Substitutions in a minibinder against a marine sediment acetyltransferase

The target is an acetyltransferase from a marine sediment metagenome.

Target sequence: MRFKKWKRPKFKKVTGDLYKTKYNWFVTCPENLELGKNTDIGIFTYINARYGVKIGENVQIGSHCSIFSHNTINDIANKVEINRDAKIGSHSILLPGIIIDTRELIKAFSVVYVKDGKRTIKSGSVVY

Starting binder: GNNLGADFDRLMNDYHAAIADQDGDRGRRLVERFMREFPDEEVPEELRQMLRSMLRMAERFRQ

Computed backbone of the complex, before any changes:
């Protein structure tokens, strides 16, 4: 084989159900987190996988993203799916029940949520 | 009782709602309240680094 095989990162307990990786991203309930091969998740991203999060192959997630399978403000709980080859820009927020399509690009500083049964995207215009 | 993990998850929800509204003051107050409730000795360094980064981001939205 020419290429190194990707391995699921090890999760180190931080406190309670909260874990971190050596890449300094965080996940609650990692037992409910599915990671496809060659996933790349940026520093300080937080994943609440209590009700399931599935991340497909070759997905890239930027830094400081948040992915919530449970919204503790309104108590909505639902699986989040990010399909293969999708790219999620830094500082983006995915709320419960969101499906990101194959190869979809979510701009940095986006909030993706379900409103009236439809996926809705609110993107910021912050320039670096 | 309150625990760090559950309160951190709640902070992340509330903070991101504030940032989505571009309300940096609300975001800052949420992080500062969390830091008062959980002194540095109780919070892993990696999480403290994240909290400081969140404070810097909130300042970018203050008008």

All structures and binding effects here are computed predictions, with none measured experimentally.

1. For the Met57 to Trp mutant, predicted affinity stays about level with that of the template, the best design so far. Met57, on the binder's third helix, rests against the target's His91 and Phe109. The mutant cannot be placed reliably, so what the indole does there is unknown. We keep methionine.

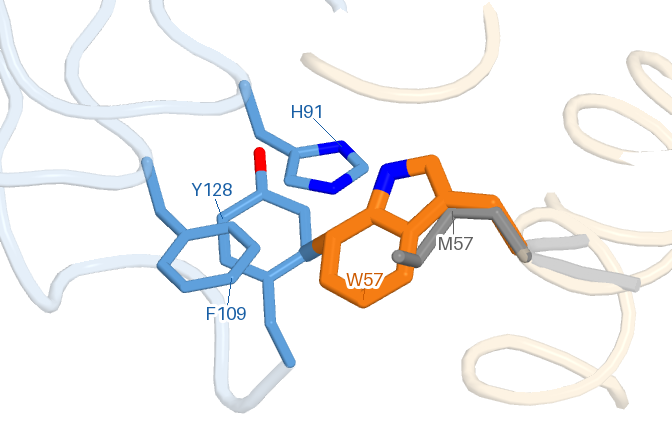
Met57 to Trp near target His91, Phe109 and Tyr128, with the old side chain gray, the new one orange and target residues blue. Here and below, any dashes link polar atoms that lie close in one sampled model; the description keeps to bonds found in a majority of the models.

2. Next is Ser53 to Leu, and the result is a looser predicted binder than the template. The serine, also on helix 3, hydrogen-bonds to the target's His64. Leucine has no hydroxyl and may be too bulky here, though the mutant's docking is too uncertain to tell. Serine stays.

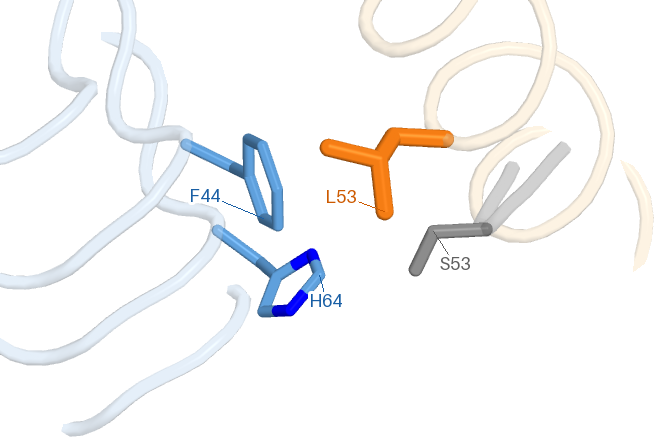
Ser53 to Leu beside target Phe44 and His64.

3. Here Leu4 to Lys with Leu47 to Phe lowers predicted binding. Leu4 on helix 1 touches the target's Thr15, and Leu47 on helix 3 meets its Phe26. Either the new charge or the larger ring could disturb that packing, but no dependable model of the complex emerges. Both are dropped.

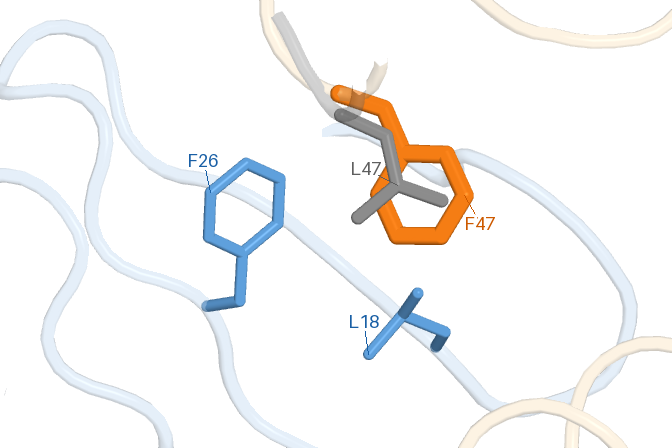
Leu47 to Phe with target Leu18 and Phe26.

4. Set against the template, the Arg60 to Trp mutant is essentially indistinguishable in predicted binding. The arginine, late in helix 3, has no stable partner on the target, whereas the indole lies against the target's Tyr128. This peripheral aromatic contact apparently adds little, and we retain arginine.

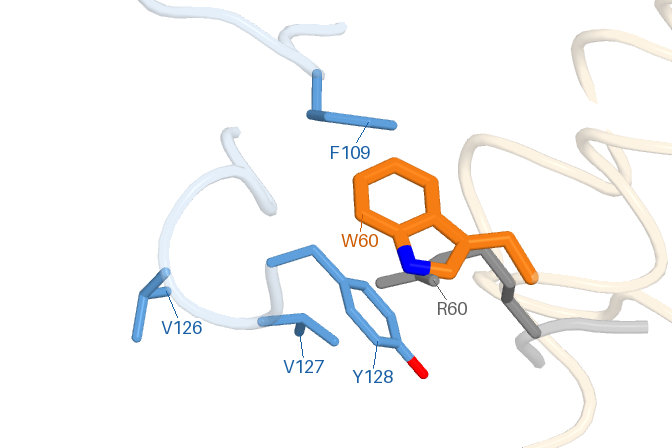
Arg60 to Trp near target Phe109, Val126, Val127 and Tyr128.

5. In terms of predicted binding, Phe8 to Trp is neither a gain nor a loss. On helix 1, Phe8 contacts the target's Leu18 and Tyr46. Tryptophan keeps only Tyr46, and the binder's Asp9 stops packing against that ring. The larger aromatic seems tolerated, but Phe8 remains.

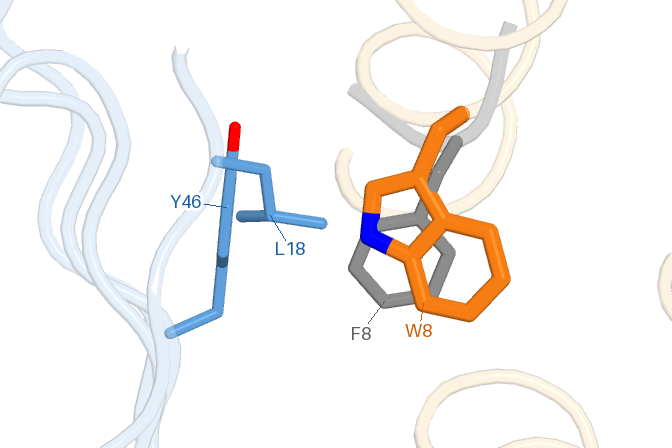
Phe8 to Trp beside target Leu18 and Tyr46.

6. For the Leu4 to Asn mutant, computed affinity falls, and we keep the template. The mutant has no trustworthy placement, but this substitution stands alone, so the loss belongs to position 4. Together with the lysine mutant, it suggests that a nonpolar side chain is preferred beside the target's Thr15.

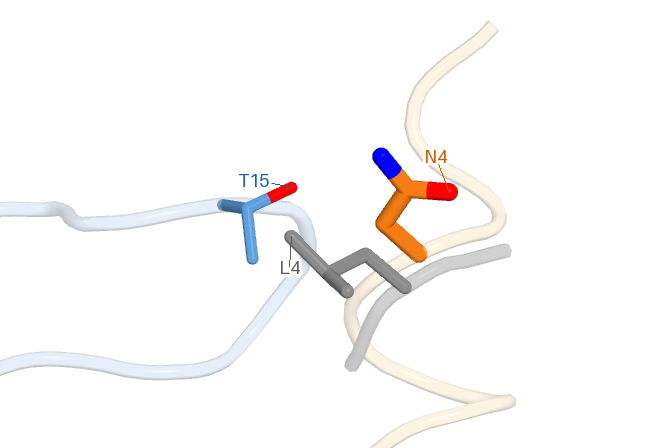
Leu4 to Asn next to target Thr15.

7. Ala17 to Phe with Met57 to Ser gives a binder predicted to be about as tight as the template. On helix 1, phenylalanine turns a glancing contact with the target's Ile73 into real packing. Serine gives up methionine's contact with target Phe109 and only brushes His64 and His91. The effects may cancel, or both may be small; neither substitution is kept.

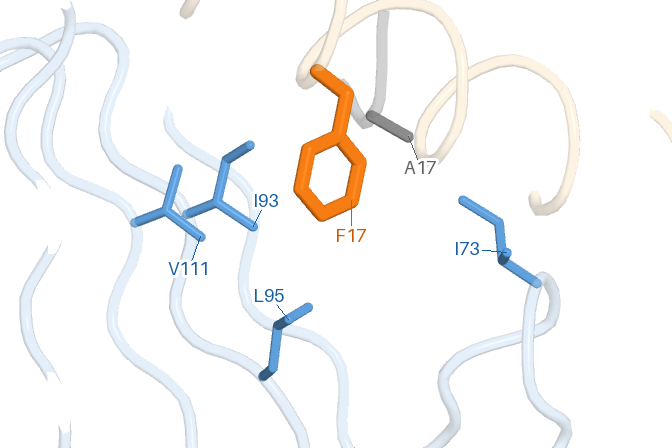
Ala17 to Phe near target Ile73, Ile93, Leu95 and Val111.

8. Here Asp14 to Arg with Met50 to Phe raises predicted binding, and this mutant becomes the template. On helix 1, the long arginine lies against the target's Ile73, which aspartate only grazed. On helix 3, Phe50 retains methionine's partners, target Phe26 and Phe44, and adds Tyr46, plausibly filling this aromatic patch better. The credit cannot be divided. The gain comes despite the binder's Ser53 losing its hydrogen bond to target His64.

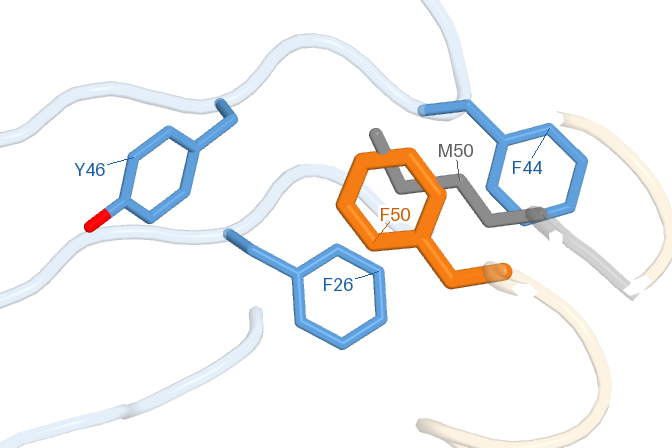
Met50 to Phe with target Phe26, Phe44 and Tyr46.

9. The mutant carrying Met12 to Tyr and Arg60 to Ala is far inferior to the template in predicted binding, and is discarded. Met12 on helix 1 sits against the target's Tyr46 and Phe68, and Arg60 by now contacts its Tyr128. The mutant's position is unresolved. I suspect that a rigid phenol crowds the site at 12, but removing the arginine may contribute.

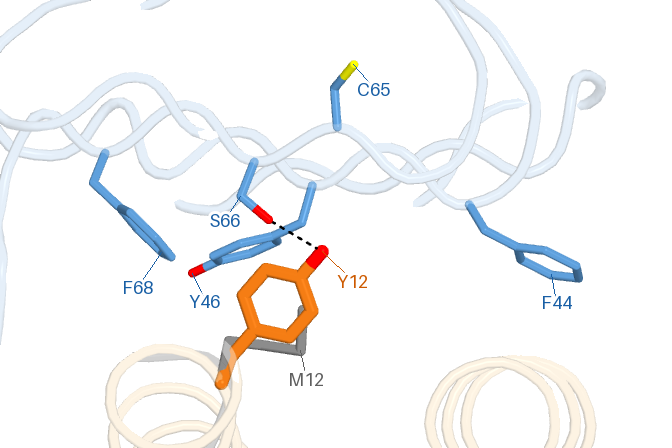
Met12 to Tyr near target Phe44, Tyr46, Cys65, Ser66 and Phe68.

10. In predicted binding, Gly5 to Leu with Asn13 to Thr is a step backward, so the template stands. Both lie on helix 1. Leucine reaches the target's Asp17 and Leu18, where glycine merely skimmed Thr15. Asn13, however, contacts target Phe68, Asn71, Thr72 and Ile73 and hydrogen-bonds to the Thr72 backbone, while threonine keeps only Ile73. That retreat seems the likelier cause.

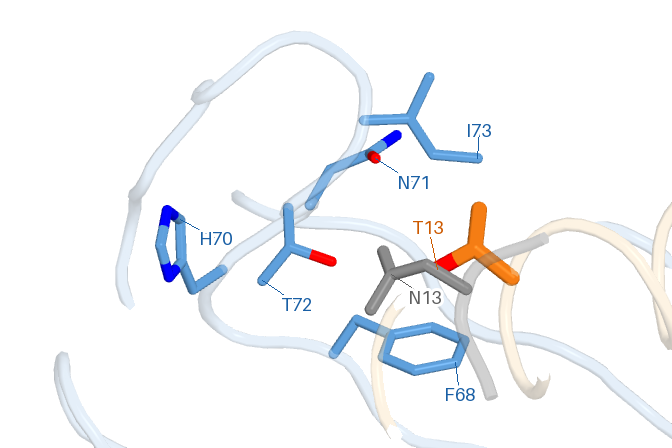
Asn13 to Thr with target Phe68, His70, Asn71, Thr72 and Ile73.

11. For the Phe8 to Tyr and Arg14 to Ala mutant, predicted affinity falls steeply, and neither substitution survives. Tyrosine adds a hydroxyl to the ring that meets the target's Leu18 and Tyr46, while alanine removes the long chain lying against its Ile73. Either could be costly, and without a reliable complex we cannot say which.

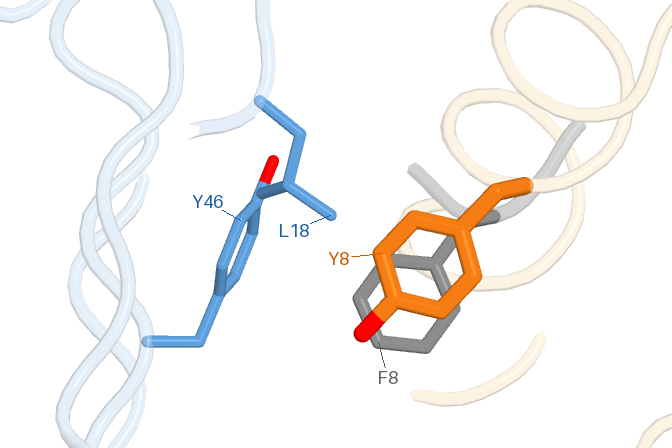
Phe8 to Tyr beside target Leu18 and Tyr46.

12. Ser53 to Lys yields a looser predicted binder than the template. Both side chains touch the target's Phe44, so the contacts do not explain the loss. Since leucine also fared worse, the simplest inference is that this position prefers a small residue. Serine stays.

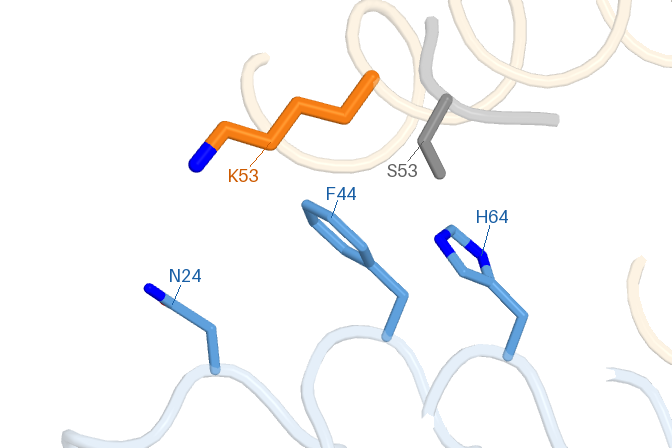
Ser53 to Lys near target Asn24, Phe44 and His64.

13. Here Asn13 to Ile with Gln49 to Glu raises predicted binding, and both enter the template. Isoleucine forfeits the backbone hydrogen bond but, unlike threonine, keeps target Phe68, Asn71, Thr72 and Ile73, so covering this partly hydrophobic surface may matter more. Position 49 on helix 3 only shifts a marginal contact from target Phe44 to Asn24. The binder's Asp9, Pro44 and Glu46 pick up target Thr72, Thr15 and Val14 respectively, while its His16 loses a hydrogen bond to Ser66. Neither substitution is tested alone.

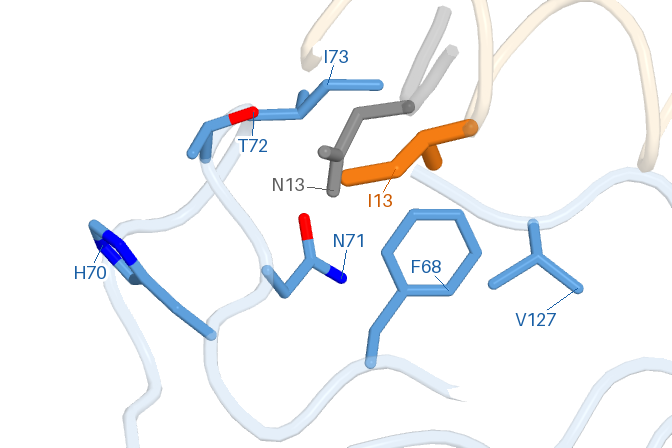
Asn13 to Ile with target Phe68, His70, Asn71, Thr72, Ile73 and Val127.

14. Set against the template, the Asp9 to Glu mutant is superior in predicted binding and replaces it. Aspartate, on helix 1, hydrogen-bonds to the target's Tyr46 and Asn48 and touches Thr72. Glutamate keeps Asn48 and exchanges the others for contact with target Thr28 and a salt bridge to Arg50. The extra methylene probably gives the carboxylate useful reach, although the binder's Pro44 lets go of target Thr15.

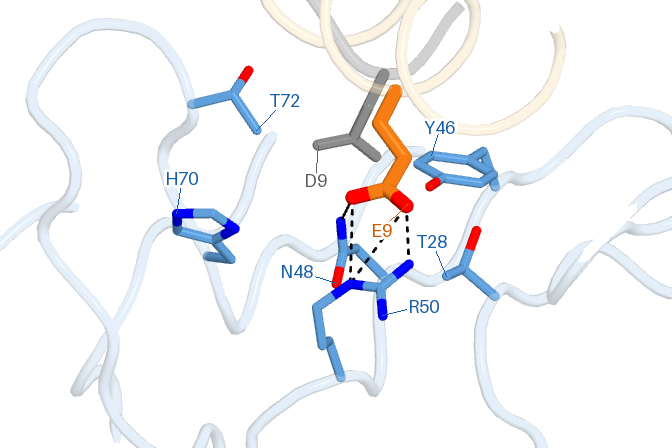
Asp9 to Glu among target Thr28, Tyr46, Asn48, Arg50, His70 and Thr72.

15. For predicted binding, Phe61 to Leu is neither a gain nor a loss. Phe61, in the binder's tail, lies against the target's Phe109, and leucine finds no lasting contact. The binder's Met57 takes up Phe109 and its His16 regains the hydrogen bond to target Ser66, perhaps compensating. We keep phenylalanine.

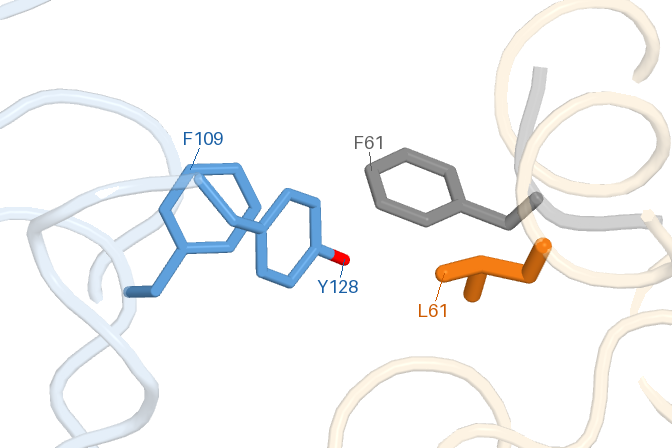
Phe61 to Leu near target Phe109 and Tyr128.

16. For the Met12 to Phe and His16 to Leu mutant, computed affinity drops sharply, and the template is unchanged. Met12 contacts the target's Tyr46 and Phe68; His16, one helical turn along, contacts its Ser66 and Ile93. The mutant does not dock convincingly. A ring at 12 is again suspect, but so is losing a polar imidazole beside the serine.

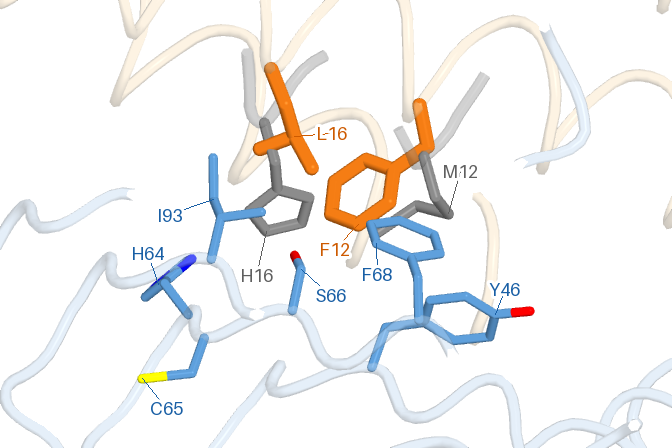
Met12 to Phe and His16 to Leu with target Tyr46, His64, Cys65, Ser66, Phe68 and Ile93.

17. Glu9 to Lys with Pro44 to Glu produces a far looser predicted binder, which we set aside. Lysine forms a salt bridge with the target's Asp17 and touches Thr28 and Thr72, but loses the Asn48 hydrogen bond and brings positive charge close to Arg50, glutamate's former partner. In the binder's loop, Glu44 hardly reaches target Val14, which proline rested against. The binder's His16 recovers its hydrogen bond to Ser66. Charge reversal is a plausible cause, though it is not isolated.

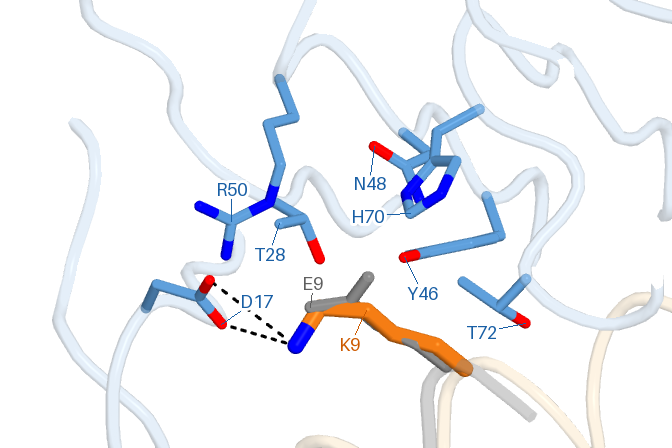
Glu9 to Lys among target Asp17, Thr28, Tyr46, Asn48, Arg50, His70 and Thr72.

18. Here Met12 to Leu raises predicted binding greatly, giving a new template. Leucine has the same partners as methionine, the target's Tyr46 and Phe68, but its compact, branched shape may seat helix 1 better. Consistent with that, the binder's Glu9 now touches both rings and hydrogen-bonds to Tyr46. The binder's Leu4 leaves target Thr15 and its Phe8 leaves Leu18 and Tyr46, so those contacts appear dispensable in this arrangement.

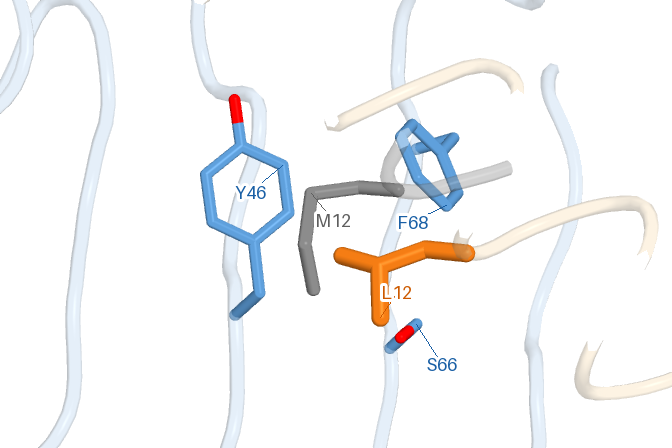
Met12 to Leu with target Tyr46, Ser66 and Phe68.

19. The mutant with Glu9 to Asp and Leu12 to Phe is far inferior in predicted binding, and is not kept. Aspartate preserves the hydrogen bonds to the target's Tyr46 and Asn48 but loses Phe68. Phe12 still meets target Tyr46 and Phe68, and the binder's Arg10 gains a backbone hydrogen bond with Thr72. These modest changes hardly explain so large a drop, though both substitutions run against earlier gains.

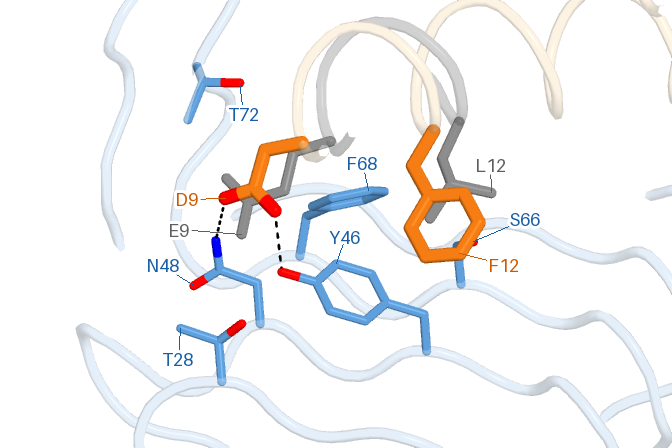
Glu9 to Asp and Leu12 to Phe with target Thr28, Tyr46, Asn48, Ser66, Phe68 and Thr72.

The best design overall is mutant 18, which carries Glu9, Leu12, Ile13, Arg14, Glu49 and Phe50. It has a confidently modelled interface and is predicted to bind far better than the starting design.

Final binder: GNNLGADFERLLIRYHAAIADQDGDRGRRLVERFMREFPDEEVPEELREFLRSMLRMAERFRQ

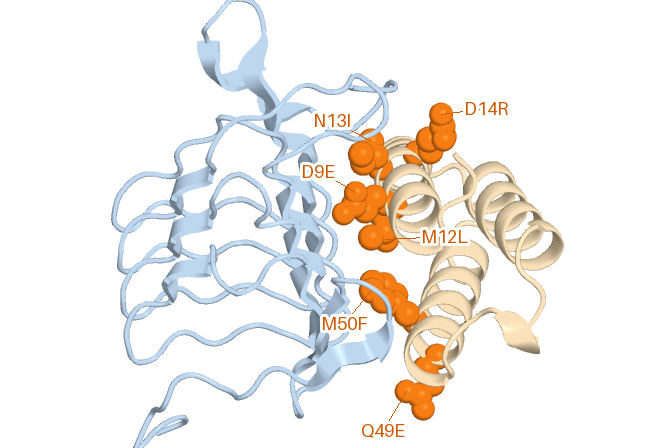
The final complex, with the target pale blue, the binder pale orange and side chains that differ from the start as orange spheres.

The predictions favor close-fitting hydrophobic residues against the target's aromatic face. The clearest case is leucine at binder position 12, against target Tyr46 and Phe68. Beside it they favor glutamate at 9, hydrogen-bonded to target Tyr46 and Asn48; its salt bridge to Arg50 is absent from the final model. Ile13 and Arg14 cover the target's Ile73 loop, and Phe50 meets its Phe26, Phe44 and Tyr46, although each of these arrived paired with another substitution. The binder's unchanged Arg10 and His16 add hydrogen bonds to the target's Thr72 backbone and Ser66.

The predictions argue against larger residues at binder position 53 and, at least early on, polar ones at 4. Aromatics at 12, lysine at 9 and threonine at 13 also look best avoided, though they appear only in double mutants. Substitutions at 57, 60 and 61 bring no predicted gain, so the side chains facing target Tyr46 and Phe68 deserve attention first.